The binder, a nanobody, covers a patch of a flowering-plant peptidyl-prolyl cis-trans isomerase where a largely hydrophobic pocket lies beside a loop bearing lysine, arginine and tryptophan side chains.

Target sequence: MSSRDQVKASHILIKHQGSRRKASWKDPEGKVIMTTTREAAAEQLKSIREDILSGKANFEDVATRVSDCSSAKRGGDLGPFGRGQMQKPFEEATYALKVGDISEIVDTDSGVHIIKRTA

Starting binder: QWQLVESGGGLVQAGGSLRLSCTASGFTFSIDAYGWYRQTAGNEREWVAAIYDNGYANYADSVKGRFTISRDNAKNTVYLQMNSLKPEDTAVYYCAALSDLLPSRSGDGGYWGQGTPVTVSS

Computed backbone of the complex, before any changes:
């Protein structure tokens, strides 16, 4: 809502058997999601994060292939948002990042994320 | 702010057809899926159908083969074609936008329109 304290971010979401909605654009029946533990999803995302930080992978390319969020079709880009708009752990992690930084693993009701702050 | 506007409800005889529409606007980012739910007096809302960005659709068993969900991305509109209607399909039908990022208003992250009534007479 408020534009004065907005941030911009991209993210990669991996859903798992604990996610509040166990389906996505790439797994509409949830076959993979329902058999993925939270721990396995977090391990996968940690490996992805390491590859991105080391320059072995590009964040947006990985998001396009891997993310369970529909923002995958935009390389994970969420555009601008403000406080009070997103799930609280996601908001807090994003606002704590410096522009250009990529978060540690962030847990929400939807799954596990890494977040790249872009503004 | 965001809006979901349903239309197309009404009164129809058993065996007839209706097409519901839902137009979405004002969301600041992509919605993961759109769905249709329905509610009768004294009962909780019941999931009917969902459609994802890739066009994949899924249906409740009670409507499979009779209802078809579709979307027109250019118009940001979701449709529910309801054929072979039965009196038990009588309900208020709600469009829902399902997001992985927004705070949950329901257990699955859905945001709801105001509903459109459908009455199927015998």
């Amino acid at each position: 809502m408020s534009s004065r304290d907005q941030v911009k971010a991209s993210h990669i979401l991996i859903k798992h058997q604990g996610s509040r909605r166990k389906a996505s654009w790439k797994d509409p029946e949830g076959k993979v999601i329902m058999t993925t533990t939270r721990e396995a999803a977090a391990e996968q995302l940690k490996s992805i994060r390491e590859d991105i930080l080391s320059g072995k992978a590009n964040f947006e390319d990985v998001a396009t292939r891997v993310s369970d969020c529909s923002s995958a079709k935009r390389g994970g880009d969420l555009g601008p948002f403000g406080r009070g708009q997103m799930q609280k752990p996601f908001e807090e992690a994003t606002y704590a990042l410096k522009v250009g930084d990529i978060s540690e693993i962030v847990d929400t009701d939807s799954g596990v994320h890494i977040i790249k702050r872009t503004a | 702010q965001w809006q979901l506007v349903e239309s197309g409800g009404g009164l129809v005889q058993a065996g007839g057809s209706l097409r519901l529409s839902c137009t979405a606007s004002g969301f600041t980012f992509s919605i993961d899926a759109y769905g249709w739910y329905r509610q009768t007096a004294g009962n909780e809302r019941e999931w009917v159908a969902a459609i994802y960005d890739n066009g994949y659709a899924n249906y409740a068993d009670s409507v499979k083969g009779r209802f078809t969900i579709s979307r027109d991305n250019a118009k940001n509109t979701v449709y529910l074609q309801m054929n072979s209607l039965k009196p038990e399909d009588t309900a208020v039908y709600y469009c829902a936008a399902l997001s992985d990022l927004l705070p949950s208003r329901s257990g699955d992250g859905g945001y709801w329109g105001q509903g459109t009534p459908v009455t199927v007479s015998s």

All structures and outcomes here are computed, so they are plausible predictions that no measurement has verified. Each design is made from the incumbent, the best binder so far, and compared with it.

## Design 1: positions 34, 98 and 102

The binder takes phenylalanine in place of Tyr34, tyrosine in place of Leu98 and arginine in place of Leu102. Tyr34, in CDR1, has no steady contact; in CDR3, Leu98 rests against target Arg21 and the Leu102 backbone hydrogen-bonds to target Arg20. The mutations are predicted to destabilize the complex greatly. No reliable pose emerges, though repulsion between arginines may contribute.

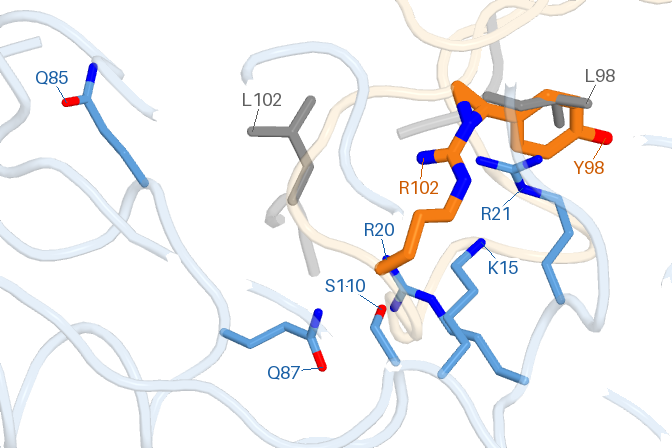
Arginine in place of Leu102 and tyrosine in place of Leu98, overlaid on the earlier pose near target Arg20 and Arg21, with old side chains gray, new ones orange and target residues blue. Throughout, dashed lines are the polar contacts of just the one model drawn; the description keeps to bonds found in a majority of the models.

## Design 2: position 101

Asparagine goes in place of Leu101, which sits among target His11, Leu78, Met86 and Phe90 and makes a backbone-to-backbone hydrogen bond with target Gln87. This yields a much looser predicted binder, with no dependable placement. A polar amide probably suits this greasy pocket poorly.

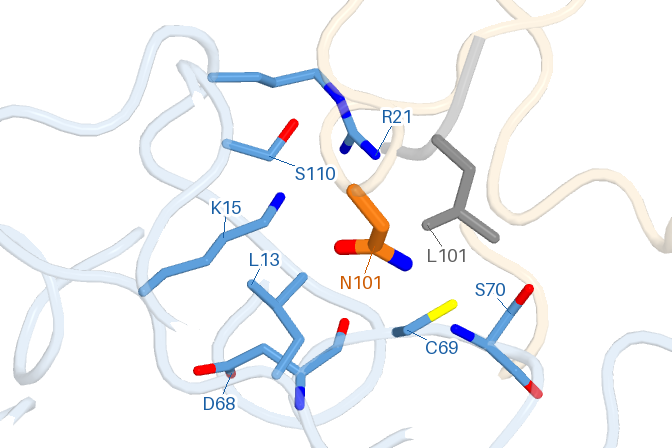
Asparagine in place of Leu101, overlaid on the earlier pose near target Leu13 and Cys69.

## Design 3: positions 52 and 109

Phenylalanine goes in place of Tyr52, a CDR2 residue lying against target Ser24 and Trp25, and tyrosine in place of CDR3's Gly109, which grazes target Arg20. Predicted affinity worsens sharply, and the pose is uncertain. Either the lost hydroxyl or the new bulk at a flexible glycine could be responsible.

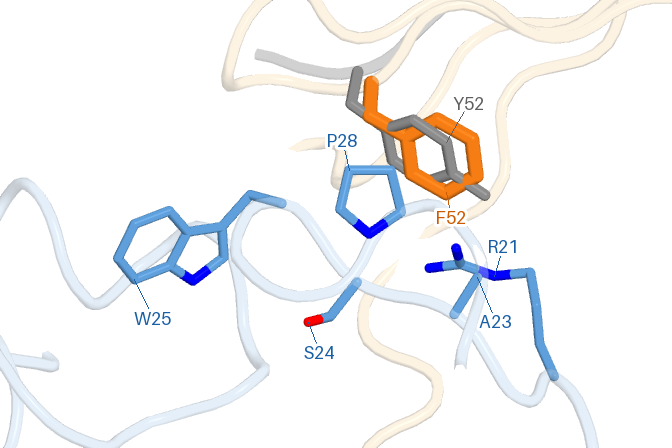
Phenylalanine in place of Tyr52, overlaid on the earlier pose near target Ser24 and Trp25.

## Design 4: positions 52, 103 and 104

Here we have valine in place of Tyr52, phenylalanine in place of Pro103 and aspartate in place of Ser104. On the target, Tyr52 meets Ser24 and Trp25, Pro103 meets Gln85 and Met86, and Ser104 brushes Arg20. Relative to the incumbent, modelled binding deteriorates severely. The new contacts cannot be trusted, but losing proline may slacken CDR3.

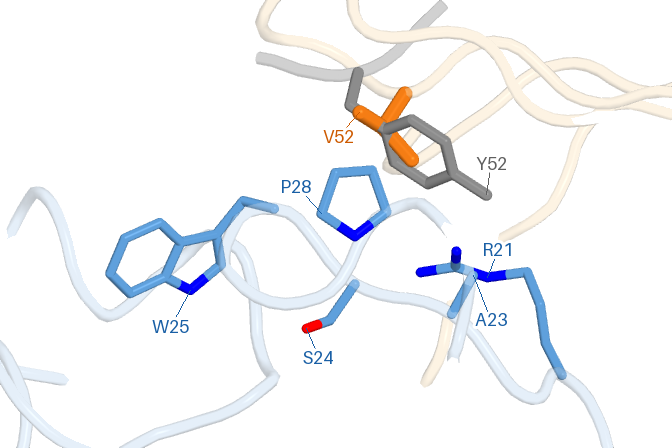
Valine in place of Tyr52, near target Ser24 and Trp25.

## Design 5: positions 54 and 102

Aspartate goes in place of CDR2's Asn54, which skims target Trp25, and serine in place of Leu102, whose backbone bonds to target Arg20. The pair is expected to destabilize the complex strongly. With no credible pose, contacts cannot explain why.

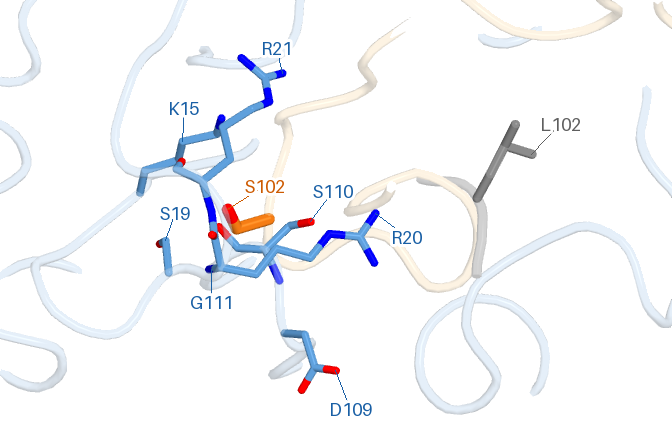
Serine in place of Leu102, overlaid on the earlier pose near target Arg20.

## Design 6: positions 98 and 102

This design has tyrosine in place of Leu98 and glutamine in place of Leu102, leucines that contact target Arg21 and Arg20 respectively. It yields a far looser computed binder, without a settled pose. Designs 1, 5 and 6 all remove Leu102, hinting that its side chain supports the loop, but none isolates it.

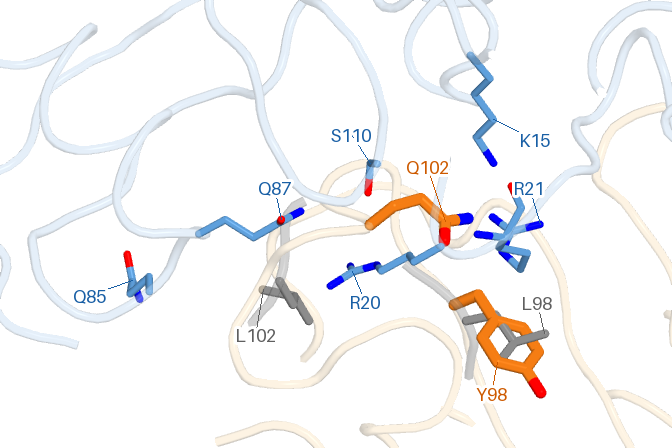
Glutamine in place of Leu102 and tyrosine in place of Leu98, overlaid on the earlier pose near target Arg20 and Arg21.

## Design 7: positions 29, 31 and 52

The binder takes threonine in place of Phe29, phenylalanine in place of Ile31 and glutamate in place of Tyr52. In CDR1, Phe29 leans on target Met86 and Ile31 grazes target Ser70; Tyr52 lies against target Ser24 and Trp25. Predicted affinity improves, and this becomes the incumbent.

Glu52 keeps the tyrosine's partners and adds a salt bridge to target Arg21, while Thr29 and Phe31 make no steady contact. Binder Asp53 and Asn54 settle against target Ser70 and Trp25 respectively. Charge pairing is a plausible cause, though the mutations cannot be credited separately.

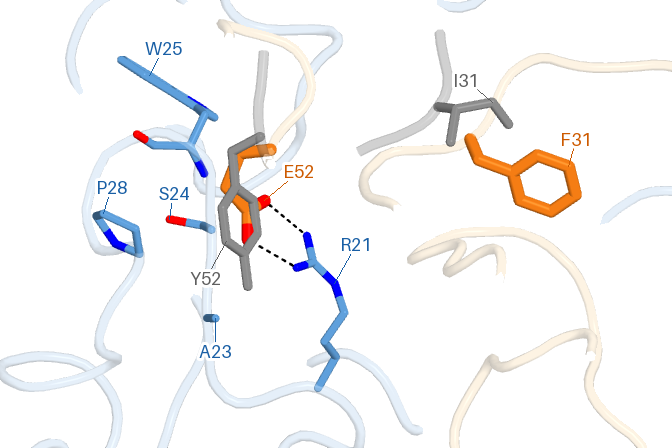
Glutamate in place of Tyr52 and phenylalanine in place of Ile31, with target Arg21, Ser24 and Trp25.

## Design 8: positions 52, 58 and 100

Histidines go in place of Glu52 and Asn58, and serine in place of Asp100. Glu52 pairs with target Arg21, and CDR2's Asn58 brushes target Pro28 and Glu29. Asp100, in CDR3, touches target Leu13 and forms salt bridges with target Lys15 and Arg21. Against the incumbent, predicted binding deteriorates greatly.

His52 still meets target Ser24 and Trp25, and His58 skims Pro28. Ser100 touches target Cys69 and retains backbone bonds to Gln87 and Ser110. The salt bridges from positions 52 and 100 vanish, however, probably leaving the basic loop poorly complemented.

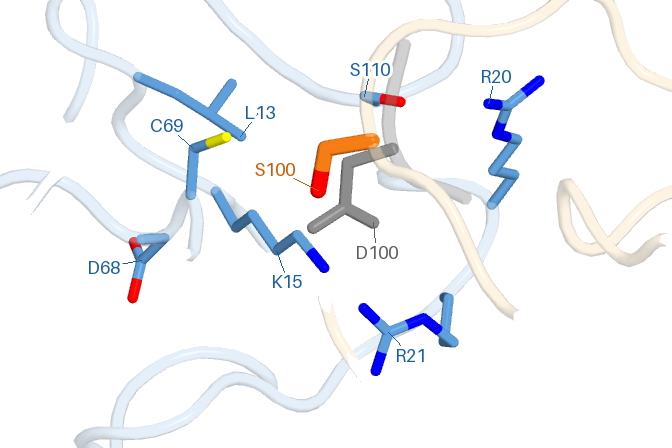
Serine in place of Asp100, near target Lys15, Arg21 and Cys69.

## Design 9: position 31

Isoleucine returns in place of Phe31, which has no lasting target contact. The mutation is predicted to stabilize the complex and is carried forward. Ile31 only grazes target Ser70, so contacts hardly explain the gain. Design 7 seems to have advanced despite its phenylalanine.

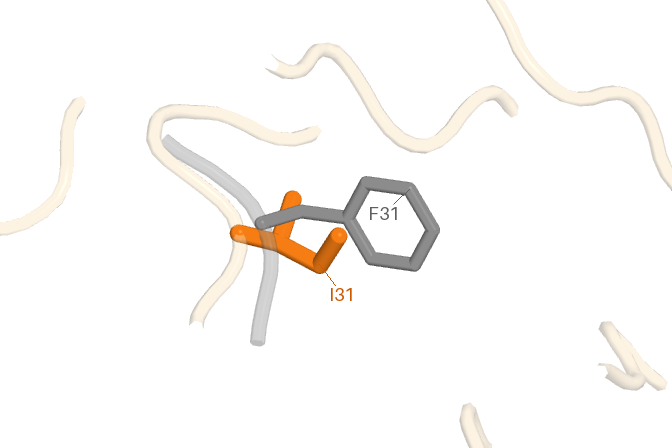
Isoleucine in place of Phe31, with no target residue near enough to draw.

## Design 10: positions 29, 31 and 52

Now we have tryptophan in place of Thr29, valine in place of Ile31 and leucine in place of Glu52. Thr29 and Ile31 lightly touch target Met86 and Ser70 respectively; Glu52 pairs with target Arg21 and, in this incumbent, hydrogen-bonds to the target's Trp25 backbone. The result is a much looser modelled binder.

Trp29 lies against target Gln85 and Met86, Val31 still skims Ser70, and Leu52 keeps only Ser24. The added packing apparently cannot repay the glutamate's lost polar interactions.

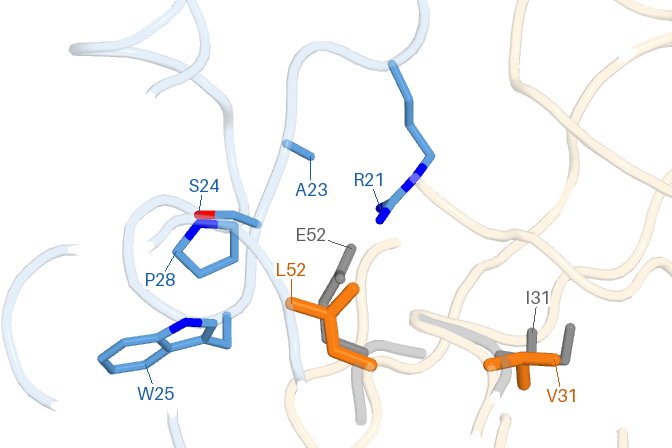
Leucine in place of Glu52 and valine in place of Ile31, with target Arg21, Ser24 and Trp25.

## Design 11: position 33

Methionine goes in place of CDR1's Ala33, which just reaches target Arg21. Computed affinity worsens. Met33 presses against that arginine, perhaps crowding a side chain already engaged by binder Glu52 and Asp100. More contact need not mean a better fit.

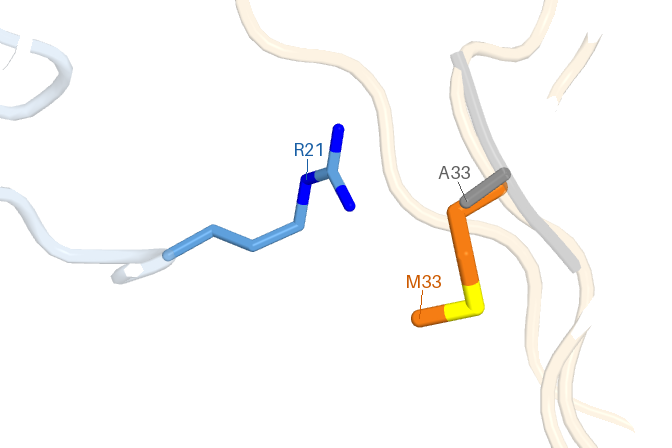
Methionine in place of Ala33, beside target Arg21.

## Design 12: position 54

Valine goes in place of Asn54, which now rests on target Trp25 and hydrogen-bonds to its backbone. Compared with the incumbent, expected binding deteriorates sharply. Val54 still touches the tryptophan, joined by binder Tyr56, but its side chain cannot hydrogen-bond. Asparagine probably serves as a donor, a role the aspartate of design 5 cannot fill either.

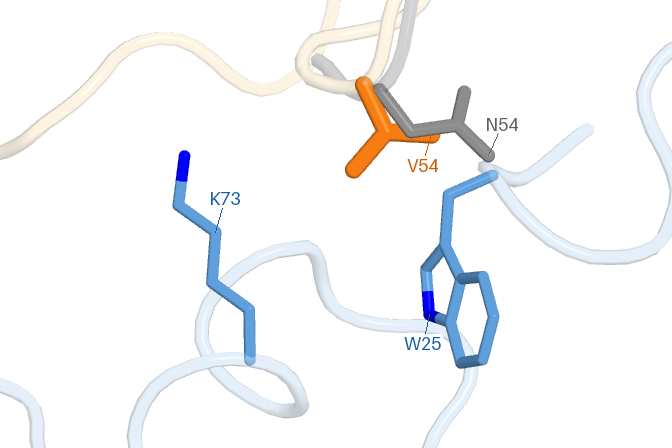
Valine in place of Asn54, near target Trp25 and Lys73.

## Design 13: positions 32, 52 and 109

The binder takes phenylalanine in place of Asp32, histidine in place of Glu52 and tyrosine in place of Gly109. Asp32, in CDR1, hydrogen-bonds to the side chain and backbone of target Ser70; Glu52 pairs with target Arg21, and Gly109 brushes target Arg20. The predicted complex is heavily destabilized, with no trustworthy pose. Lost polar anchors and added bulk may both matter.

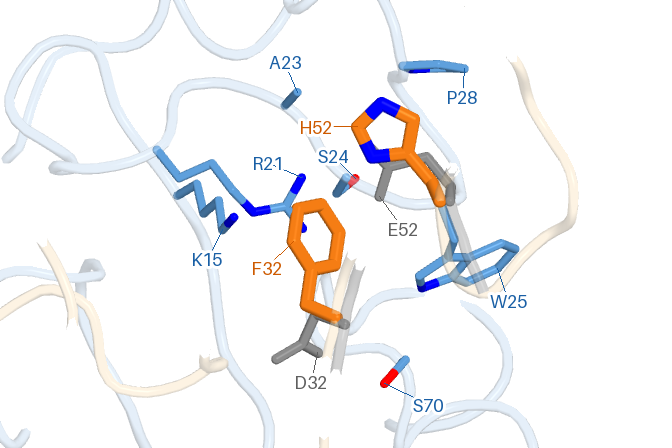
Histidine in place of Glu52 and phenylalanine in place of Asp32, overlaid on the earlier pose near target Arg21 and Ser70.

## Design 14: positions 99 and 101

Aspartates go in place of Ser99, whose backbone bonds to target Arg20, and the pocket-filling Leu101. They yield a far looser predicted binder that cannot be placed reliably. Burying a charge in the pocket is probably costly, echoing design 2, though Asp99 may contribute.

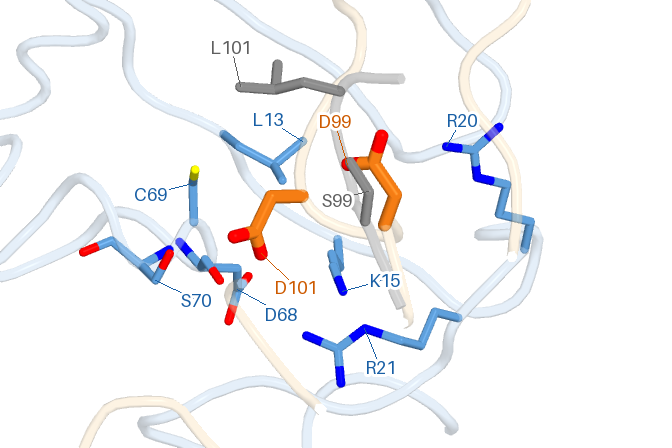
Aspartates in place of Leu101 and Ser99, overlaid on the earlier pose near target Leu13, Arg20 and Arg21.

## Design 15: positions 108 and 110

In CDR3, glycine goes in place of Asp108, which skims target Arg20, and alanine in place of Gly110, which has no steady contact. Modelled affinity improves, and both mutations are kept.

Neither position gains contacts, but binder Ser104 now hydrogen-bonds to target Arg20 and Asp109, and the binder's Asp100 backbone bonds to target Arg20. Relocating a glycine may let the loop seat more comfortably.

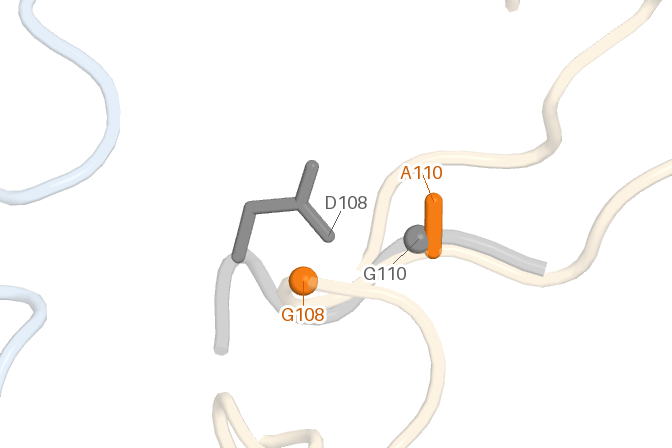
Glycine in place of Asp108 and alanine in place of Gly110, with the old binder overlaid on the new pose and no target residue near enough to draw.

## What this target wants

Design 15 is the best overall and is predicted to bind far better than the start. It carries threonine in place of Phe29, glutamate in place of Tyr52, glycine in place of Asp108 and alanine in place of Gly110.

Final binder: QWQLVESGGGLVQAGGSLRLSCTASGFTTSIDAYGWYRQTAGNEREWVAAIEDNGYANYADSVKGRFTISRDNAKNTVYLQMNSLKPEDTAVYYCAALSDLLPSRSGGGAYWGQGTPVTVSS

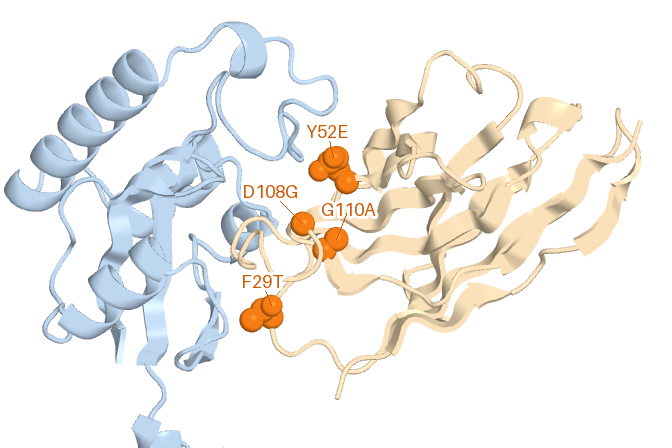
The whole final complex, with the target pale blue, the binder pale orange and side chains that differ from the start as orange spheres.

The predictions favor a hydrophobic leucine at binder position 101 for the pocket, and acids at 52 and 100 for target Arg21, with Asp100 also reaching target Lys15. They favor an amide at 54 for the target's Trp25 backbone, a small residue at 33, and isoleucine over phenylalanine at 31. The best design also keeps binder Asp32 on target Ser70, binder Asp53 paired with target Lys73, and the CDR3 backbone bonded to target Arg20.

They disfavor polar residues at 101, bulk at 33 and valine at 54. On the weaker evidence of combined mutations, they also argue against removing the acids at 32, 52 and 100, or replacing binder Leu98, Leu102, Pro103 or Gly109.